Client: The target is Cas2, a bacterial CRISPR-associated endoribonuclease, and the binder is an antibody Fv.

Target sequence: MAADERLYFVAYDISSPKRWRRVFKTMHGYGEHVQLSVFQCRLSRMRYVELVTLLDDLINHKEDHIVLVDVGLADHVEPKVESLGKHIYTPVKREPVIV

Starting design: VH: EVQLQESGPSLVKPSQTLSLTCSVTGDSEIITRWSWIRKFPGNKLEYMGYIIAFDLTVYHPSLKSRISITRDTSKNQYYLQLNSVTTEDTATYYCARGIGEYWGQGTSVTVSS VL: DIVLTQSPATLSVTPGDSVSLSCRASQSVTYYLHWYQQKSHESPRLLIKYADEAISGIPSRFSGSGSGTDFTLSINSVETEDFGMYFCQQRGTLPYTFGGGTKLEIK

Structure prediction before any mutation:
Amino acid sequence: MAADERLYFVAYDISSPKRWRRVFKTMHGYGEHVQLSVFQCRLSRMRYVELVTLLDDLINHKEDHIVLVDVGLADHVEPKVESLGKHIYTPVKREPVIV
Amino acid sequence: EVQLQESGPSLVKPSQTLSLTCSVTGDSEIITRWSWIRKFPGNKLEYMGYIIAFDLTVYHPSLKSRISITRDTSKNQYYLQLNSVTTEDTATYYCARGIGEYWGQGTSVTVSS
Amino acid sequence: DIVLTQSPATLSVTPGDSVSLSCRASQSVTYYLHWYQQKSHESPRLLIKYADEAISGIPSRFSGSGSGTDFTLSINSVETEDFGMYFCQQRGTLPYTFGGGTKLEIK
Repeated sequence: MAADERLYFVAYDISSPKRWRRVFKTMHGYGEHVQLSVFQCRLSRMRYVELVTLLDDLINHKEDHIVLVDVGLADHVEPKVESLGKHIYTPVKREPVIV
Repeated sequence: EVQLQESGPSLVKPSQTLSLTCSVTGDSEIITRWSWIRKFPGNKLEYMGYIIAFDLTVYHPSLKSRISITRDTSKNQYYLQLNSVTTEDTATYYCARGIGEYWGQGTSVTVSS
Repeated sequence: DIVLTQSPATLSVTPGDSVSLSCRASQSVTYYLHWYQQKSHESPRLLIKYADEAISGIPSRFSGSGSGTDFTLSINSVETEDFGMYFCQQRGTLPYTFGGGTKLEIK
């Protein structure tokens, strides 16, 4: 359930534009865009397995690389992330959002 | 070059456990996911499940209570166990890599008393 | 479960004919649709991935098209080695499912 979700950072280096776009579309179903070819993802075990399976199917294993970093239980970790340049990183909040 | 070979019994009695081995040779690539698929009489294919990184498994919901997929990376072998078989489990069983770039030759299994 | 319906079930043709095989999904699989060939006494062989991407080494007479729910495998000028079973598979939504197959046979 939500209490056992883990936080991941996913970075990819895909040599084909067509495969890159497919990986990008897939990542948007599982996480939030951090920068070009980098996502942060809050995933249950099931969703993590689904994501890794889809990525494994999409890539060329000889040319492409994907790194998944398991940061820890999403409700218990606050990764220290610094941003330089034009984009401001917005971390995943642990508290309810008040609209 | 990746080569896959299924092995195991060709005949199993009802209520017993079917155990199959997929042996993998010739691969210098990092291999993260291995699947079991079966083909029933009448050319119907079923994706049974797979094992991926950290021994995570995904199983077809209809098989979830009876199936186990495991591996021994030191032997480069992948295993299927299917418990409490019935005649409806009679099929040709295949192991496969990834999206199906590589398939084993298949092993025919009959479940009969 | 996503049901894939392949038609026709059997397609009888003469070598040299051009044919189209249909695969329809019960709900959208976007482009996560793959085509396999299985000849008699052989293992399945991946021909086309993601609806339209031919696998390296597959003859150019094979092509795929479609998206969403309607997909087509086309074979220009069928050769004698092409006879056999053709299956579509979706890998977008678990559990992954196969179509019932189309048998391509000599007329």

How does it sit?

Consultant: All structures and outcomes here are predictions, with no binding measurements behind them. Numbering runs sequentially along each chain; binder residues carry VH or VL, and unprefixed ones belong to the target.

The Fv sits on a largely helical surface. VH R33 and VL R91 form salt bridges with D57, and the VH arginine also reaches D56. CDR-H2 covers V49, V52 and T53, while VH E29 pairs with K62. VL Y32 lies against T26 and L54, VL Y50 against R22 and L58, and VL E53 pairs with K18 and R22.

Client: Is the first mutation, VL Y31F, favourable or unfavourable for binding?

Consultant: Strongly favourable, as predicted, so it becomes the current lead. The CDR-L1 tyrosine packs against R22; phenylalanine keeps that and adds K25. A ring without the hydroxyl may better suit the hydrocarbon stems of these basic residues. The gain comes despite lost salt bridges from VH R33 to D56 and VL E53 to K18.

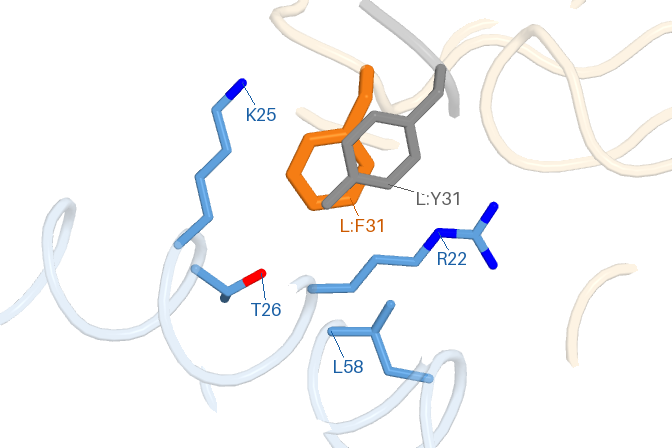
VL Y31F beside R22, K25, T26 and L58, with the old side chain gray, the new one orange and target residues blue. Throughout, dashed lines are the polar contacts of just the one model drawn; a bond that most other predictions lack is treated as absent in the text.

Client: Is VH T32N/R33V tolerated without loss of affinity?

Consultant: No, predicted affinity falls sharply. In CDR-H1, asparagine loses the threonine's contact with H61. Valine still touches T53 but gives up the arginine's salt bridge to D57 and backbone hydrogen bond to D56. The pose shifts, and either mutation could be responsible.

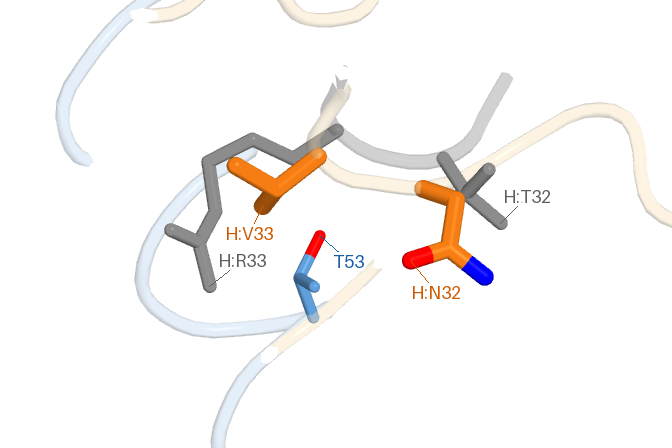
VH T32N/R33V near T53, with the old binder overlaid on the new pose.

Client: Would VH L56S with VL Y50F/Y96W leave binding unaffected?

Consultant: No, binding is expected to drop. VL F50 stays by R22 and L58 but lacks the hydroxyl that can hydrogen-bond to the D57 backbone, a plausible cost. VH S56, like the leucine, only grazes the target, and the firmer contact of VL W96 with T53 does not compensate.

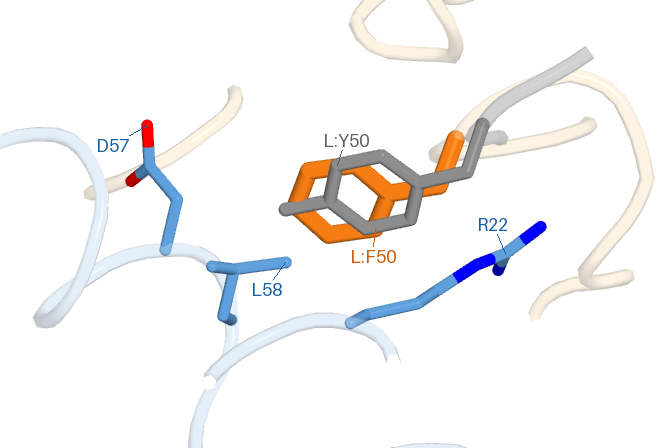
VL Y50F with R22, D57 and L58.

Client: How would you classify VH E29Q with VL Y32I: enhancing, neutral or detrimental?

Consultant: Highly detrimental in the prediction, which yields no reliable pose. VH E29 only brushes H61 and K62 in the current lead, whereas VL Y32 hydrogen-bonds to T26 and packs against L54. Losing that ring is my stronger suspicion, though it is not isolated.

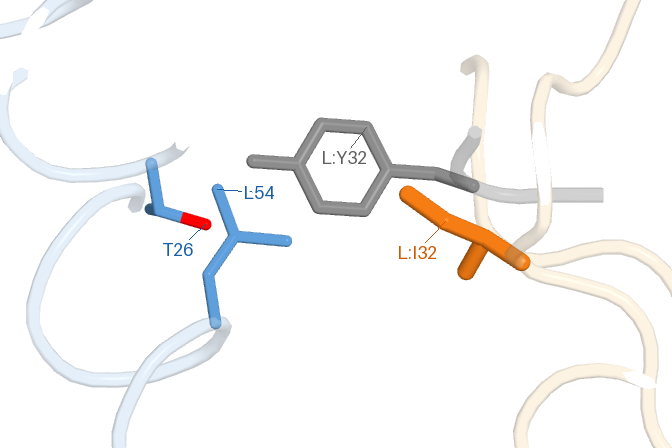
VL Y32I with T26 and L54.

Client: What is VH R33N with VL F31L/L94R likely to do to binding?

Consultant: Likely diminish it. VH N33 hydrogen-bonds to D56 and D57 but has no charge for a salt bridge, which may matter beside these acids. VL L31 retains the R22 and K25 contacts, while VL R94 trades packing on E50 for a hydrogen bond to the M46 backbone.

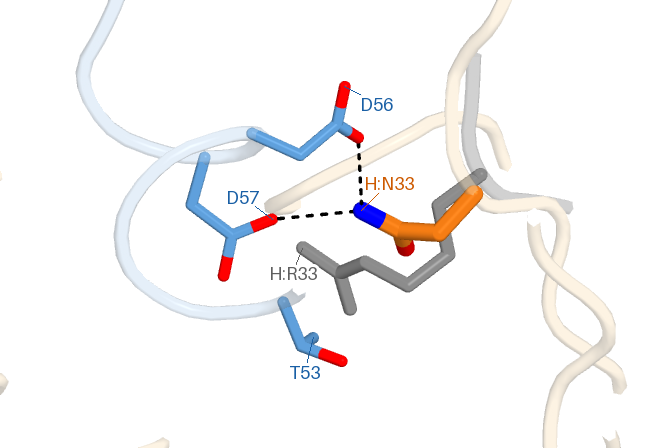
VH R33N with T53, D56 and D57.

Client: Can VH E29F/I52V with VL Y96F be regarded as beneficial?

Consultant: No, it is predicted to be very harmful, and the Fv finds no dependable placement. VH I52 rests on V52 and D56, and valine may be too short to do so. VH E29 and VL Y96 make only faint contacts, which leaves their part unclear.

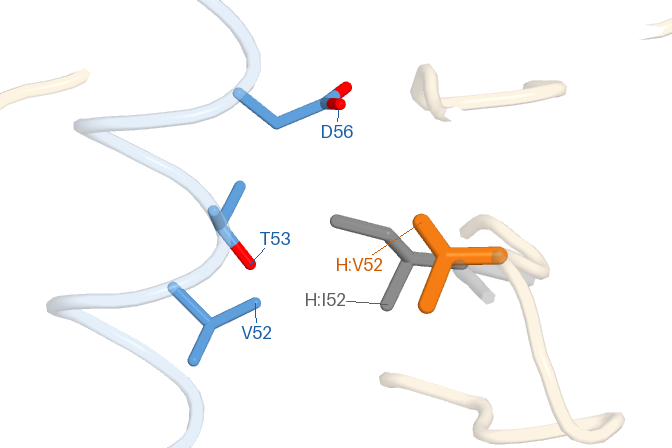
VH I52V near V52, T53 and D56, with the variant overlaid on the earlier pose.

Client: Is VH E29H/G98S with VL F31W favourable or unfavourable?

Consultant: Very unfavourable, by prediction. VL W31 keeps R22 but loses K25, VH H29 loses its light hold on the target, and the faint contact at VH 98 moves from D57 to D56. The pose shifts, costing CDR-H2 packing on V52, T53 and D56. Added bulk may be the cause.

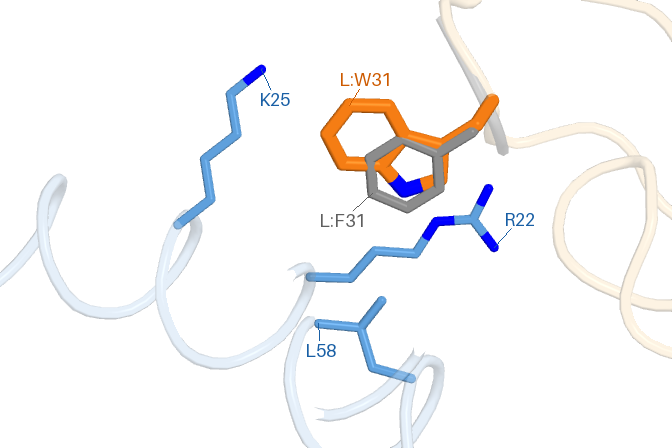
VL F31W near R22, K25 and L58, with the old binder overlaid on the new pose.

Client: Is VL G92R tolerated without loss of affinity?

Consultant: Yes, with predicted affinity about unchanged. The CDR-L3 glycine skims L54, while arginine reaches out to hydrogen-bond with Y30. Neighbouring VL R91 loses its D57 salt bridge, so the effects may cancel. The current lead stays.

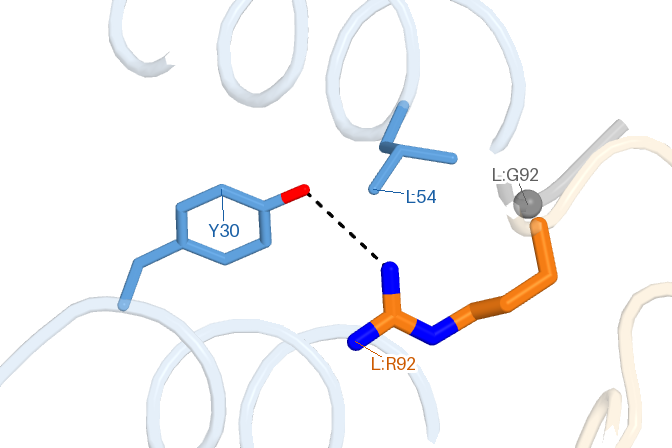
VL G92R with Y30 and L54.

Client: Is it true that VH I52L/A53S with VL Y96S would leave binding unaffected?

Consultant: No, predicted binding rises, making this the current lead. VH L52 keeps D56 and releases V52, which VH F54 now covers, while VH L56 settles against V49. Neither new serine makes a lasting target contact, and VH R33 loses its packing on T53. A better-seated CDR-H2 could explain the gain, but no mutation can be credited alone.

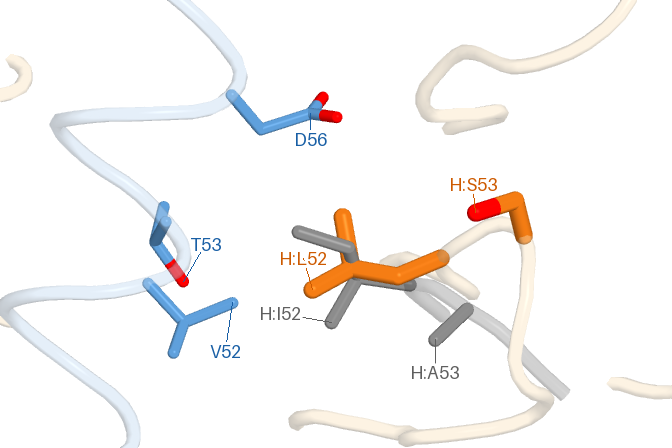
VH I52L/A53S near V52, T53 and D56.

Client: Is VH I31F/R33K enhancing, neutral or detrimental?

Consultant: Enhancing in the model, and both mutations join the current lead. Lysine preserves the arginine's D57 salt bridge and hydrogen bonds at T53 and D56, and adds packing against D56. VH F31 keeps the backbone hydrogen bond to H61, and VH T32 gains a hydrogen bond there. The slimmer cation may let CDR-H1 fit more closely, though the phenylalanine could also contribute.

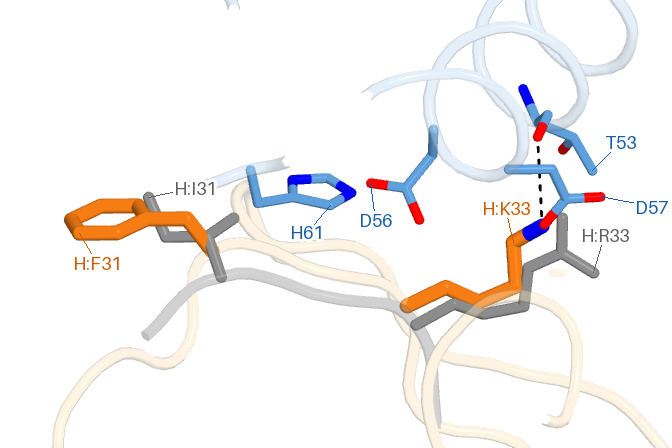
VH I31F/R33K with T53, D56, D57 and H61.

Client: What is VH Y50F with VL Y32R/Y50K likely to do?

Consultant: Likely diminish binding severely; no credible pose emerges. Each replaced tyrosine combines packing with hydrogen bonding: VH Y50 at T53, VL Y32 around T26 and L54, and VL Y50 around R22, D57 and L58. The new positive charges might also be repelled by R22.

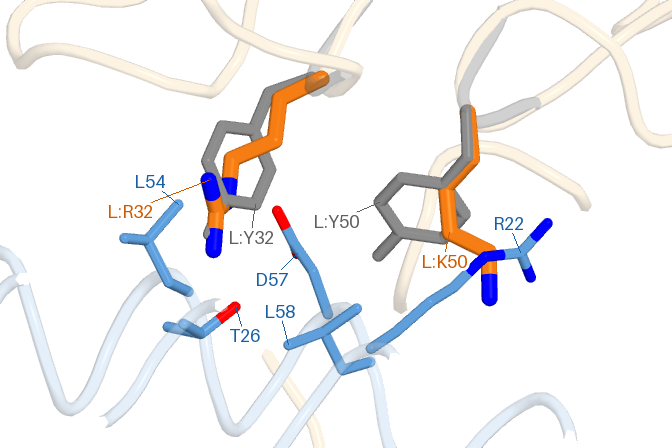
VL Y32R/Y50K near R22, T26, L54, D57 and L58, with the variant overlaid on the earlier pose.

Client: Can VH T32L/L52V/I99Y be considered beneficial?

Consultant: No, the predicted loss is large. VH L32 gives up the threonine's hydrogen bond and packing at H61, and VH V52 no longer reaches D56. VH K33 and VH F54 lose contacts too. VH Y99 leans more firmly on D57 than isoleucine does, apparently too little to compensate.

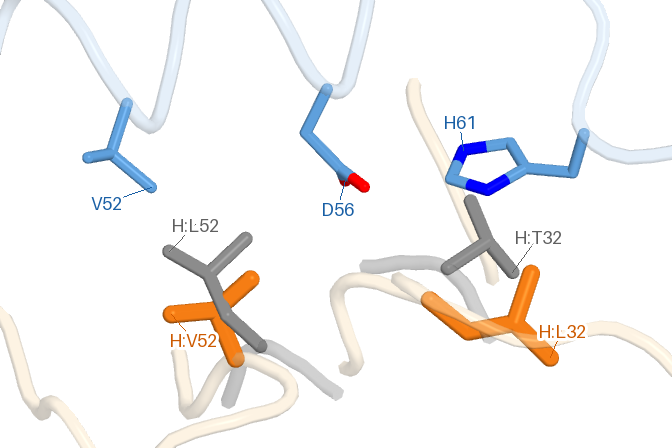
VH T32L/L52V near V52, D56 and H61.

Client: Is VH L56Y/I99V with VL R91A favourable or unfavourable?

Consultant: Unfavourable, as modelled. VH Y56 extends the leucine's V49 contact to R45 and M46, and VH 99 still only grazes D57, but VL A91 forfeits the D57 salt bridge. The pose shifts, pulling CDR-H1 off H61 and bringing VH E29 near the like-charged D56. These costs seem to outweigh the extra packing.

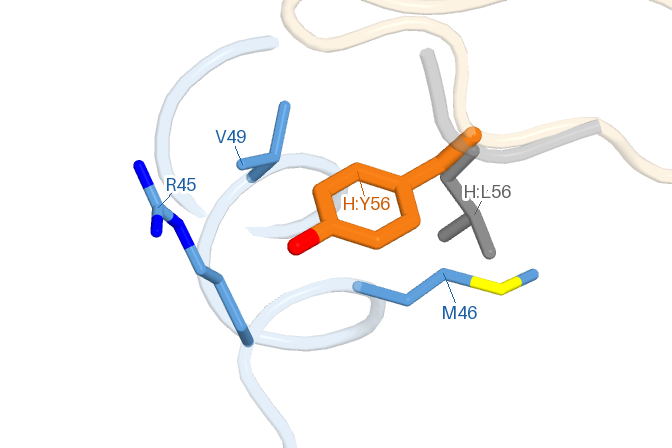
VH L56Y near R45, M46 and V49, with the old binder overlaid on the new pose.

Client: Is VH T32S/L52I with VL Y32G tolerated?

Consultant: No, much of the predicted affinity is lost. Glycine abandons T26 and L54, and VH S32 keeps only a trace of the threonine's H61 contact. VH I52 touches V52 and D56 as in earlier leads, so I suspect the other two mutations.

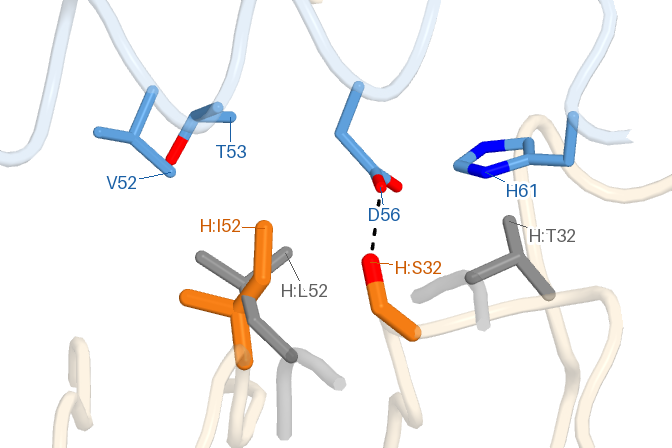
VH T32S/L52I near V52, T53, D56 and H61.

Client: Would VL Y32F/G92R leave binding unaffected?

Consultant: Yes, essentially unaffected in the prediction, so the current lead stands. Phenylalanine loses T26 but packs against L54 and L58. Arginine replaces the glycine's faint contacts with a hydrogen bond to Y30 and a salt bridge to E50, though it approaches the like-charged R47. The ring at VL 32 seems to matter more than its hydroxyl, unless the arginine masks a loss.

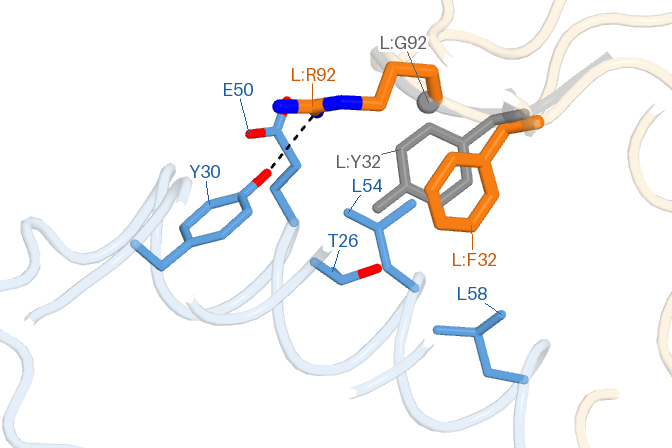
VL Y32F/G92R with T26, Y30, E50, L54 and L58.

Client: How would you classify VL Y50K/D52Y?

Consultant: As strongly detrimental to predicted binding, with no trustworthy pose. VL D52 only skims R22, but VL Y50 packs against R22 and L58 and hydrogen-bonds to the D57 and L58 backbone. Removing that ring and an acid while adding a cation probably suits this basic patch poorly.

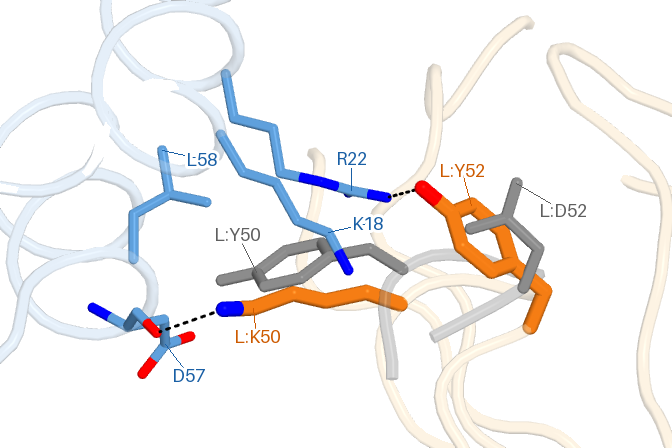
VL Y50K/D52Y near K18, R22, D57 and L58.

Client: What is VL Y32I/Y50F/L94Q likely to do to binding?

Consultant: Likely weaken it greatly. VL I32 keeps L54 but loses T26, and VL F50 loses the hydrogen bonds to the D57 and L58 backbone. VL Q94 stays against E50 and adds a backbone hydrogen bond, while VH T32 slips off H61. The tyrosine replacements look the likelier causes.

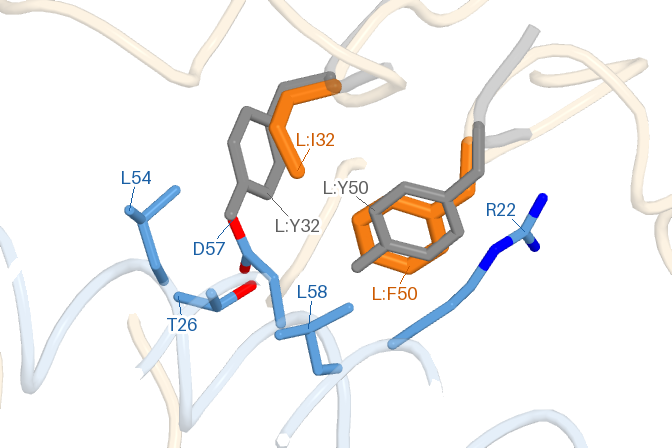
VL Y32I/Y50F with R22, T26, L54, D57 and L58.

Client: Can VH K33I with VL G92R be regarded as beneficial?

Consultant: No, it is predicted to be detrimental. Isoleucine packs against T53 and D56 but cannot replace the lysine's D57 salt bridge. VL R92 again reaches Y30 and E50, and CDR-H2 loses some packing. Since VL G92R alone looks neutral in an earlier lead, the missing lysine is the probable cause.

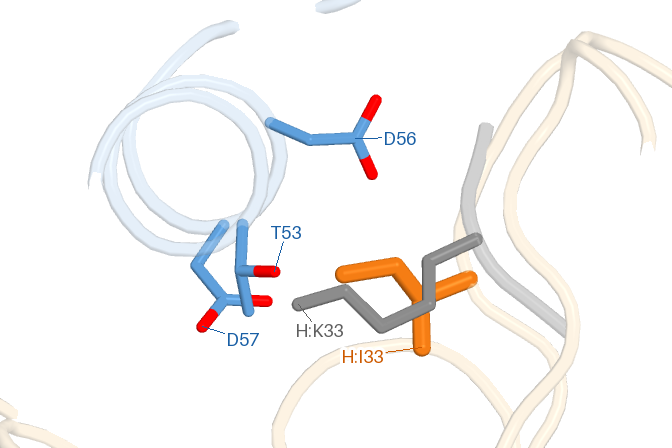
VH K33I with T53, D56 and D57.

Client: Which design comes out best?

Consultant: The current lead, carrying VH I31F/R33K/I52L/A53S and VL Y31F/Y96S. It has a confidently modelled interface and is predicted to bind far better than the start.

Final design: VH: EVQLQESGPSLVKPSQTLSLTCSVTGDSEIFTKWSWIRKFPGNKLEYMGYILSFDLTVYHPSLKSRISITRDTSKNQYYLQLNSVTTEDTATYYCARGIGEYWGQGTSVTVSS VL: DIVLTQSPATLSVTPGDSVSLSCRASQSVTFYLHWYQQKSHESPRLLIKYADEAISGIPSRFSGSGSGTDFTLSINSVETEDFGMYFCQQRGTLPSTFGGGTKLEIK

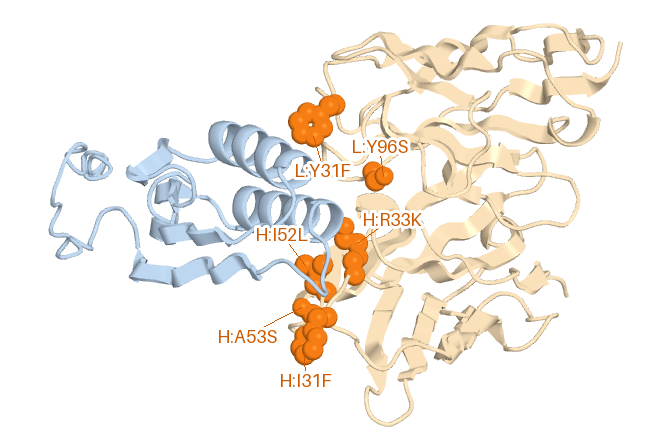
The whole final complex, with the target pale blue, the binder pale orange and side chains that differ from the start as orange spheres.

Client: So what does this target want from a binder?

Consultant: The predictions favour positive charges facing D57, from lysine at VH 33 and arginine at VL 91, and threonine at VH 32 against H61. They favour phenylalanine at VL 31 against R22 and K25, an aromatic ring at VL 32 over L54, and tyrosine at VL 50 to combine packing with hydrogen bonds to the target backbone. In CDR-H2, the best design hydrogen-bonds to T53 through VH Y50 and covers V49, V52 and D56 with VH L52, VH F54, VH L56 and VH V58.

They argue against uncharged residues at VH 33, valine at VH 52, nonaromatic residues at VL 32, and replacing VH T32 or VL Y50. Every variant replacing VH E29 also fares badly, though its faint contacts do not explain why. These warnings all come from combined mutations, so they are less certain than the isolated gain from VL Y31F.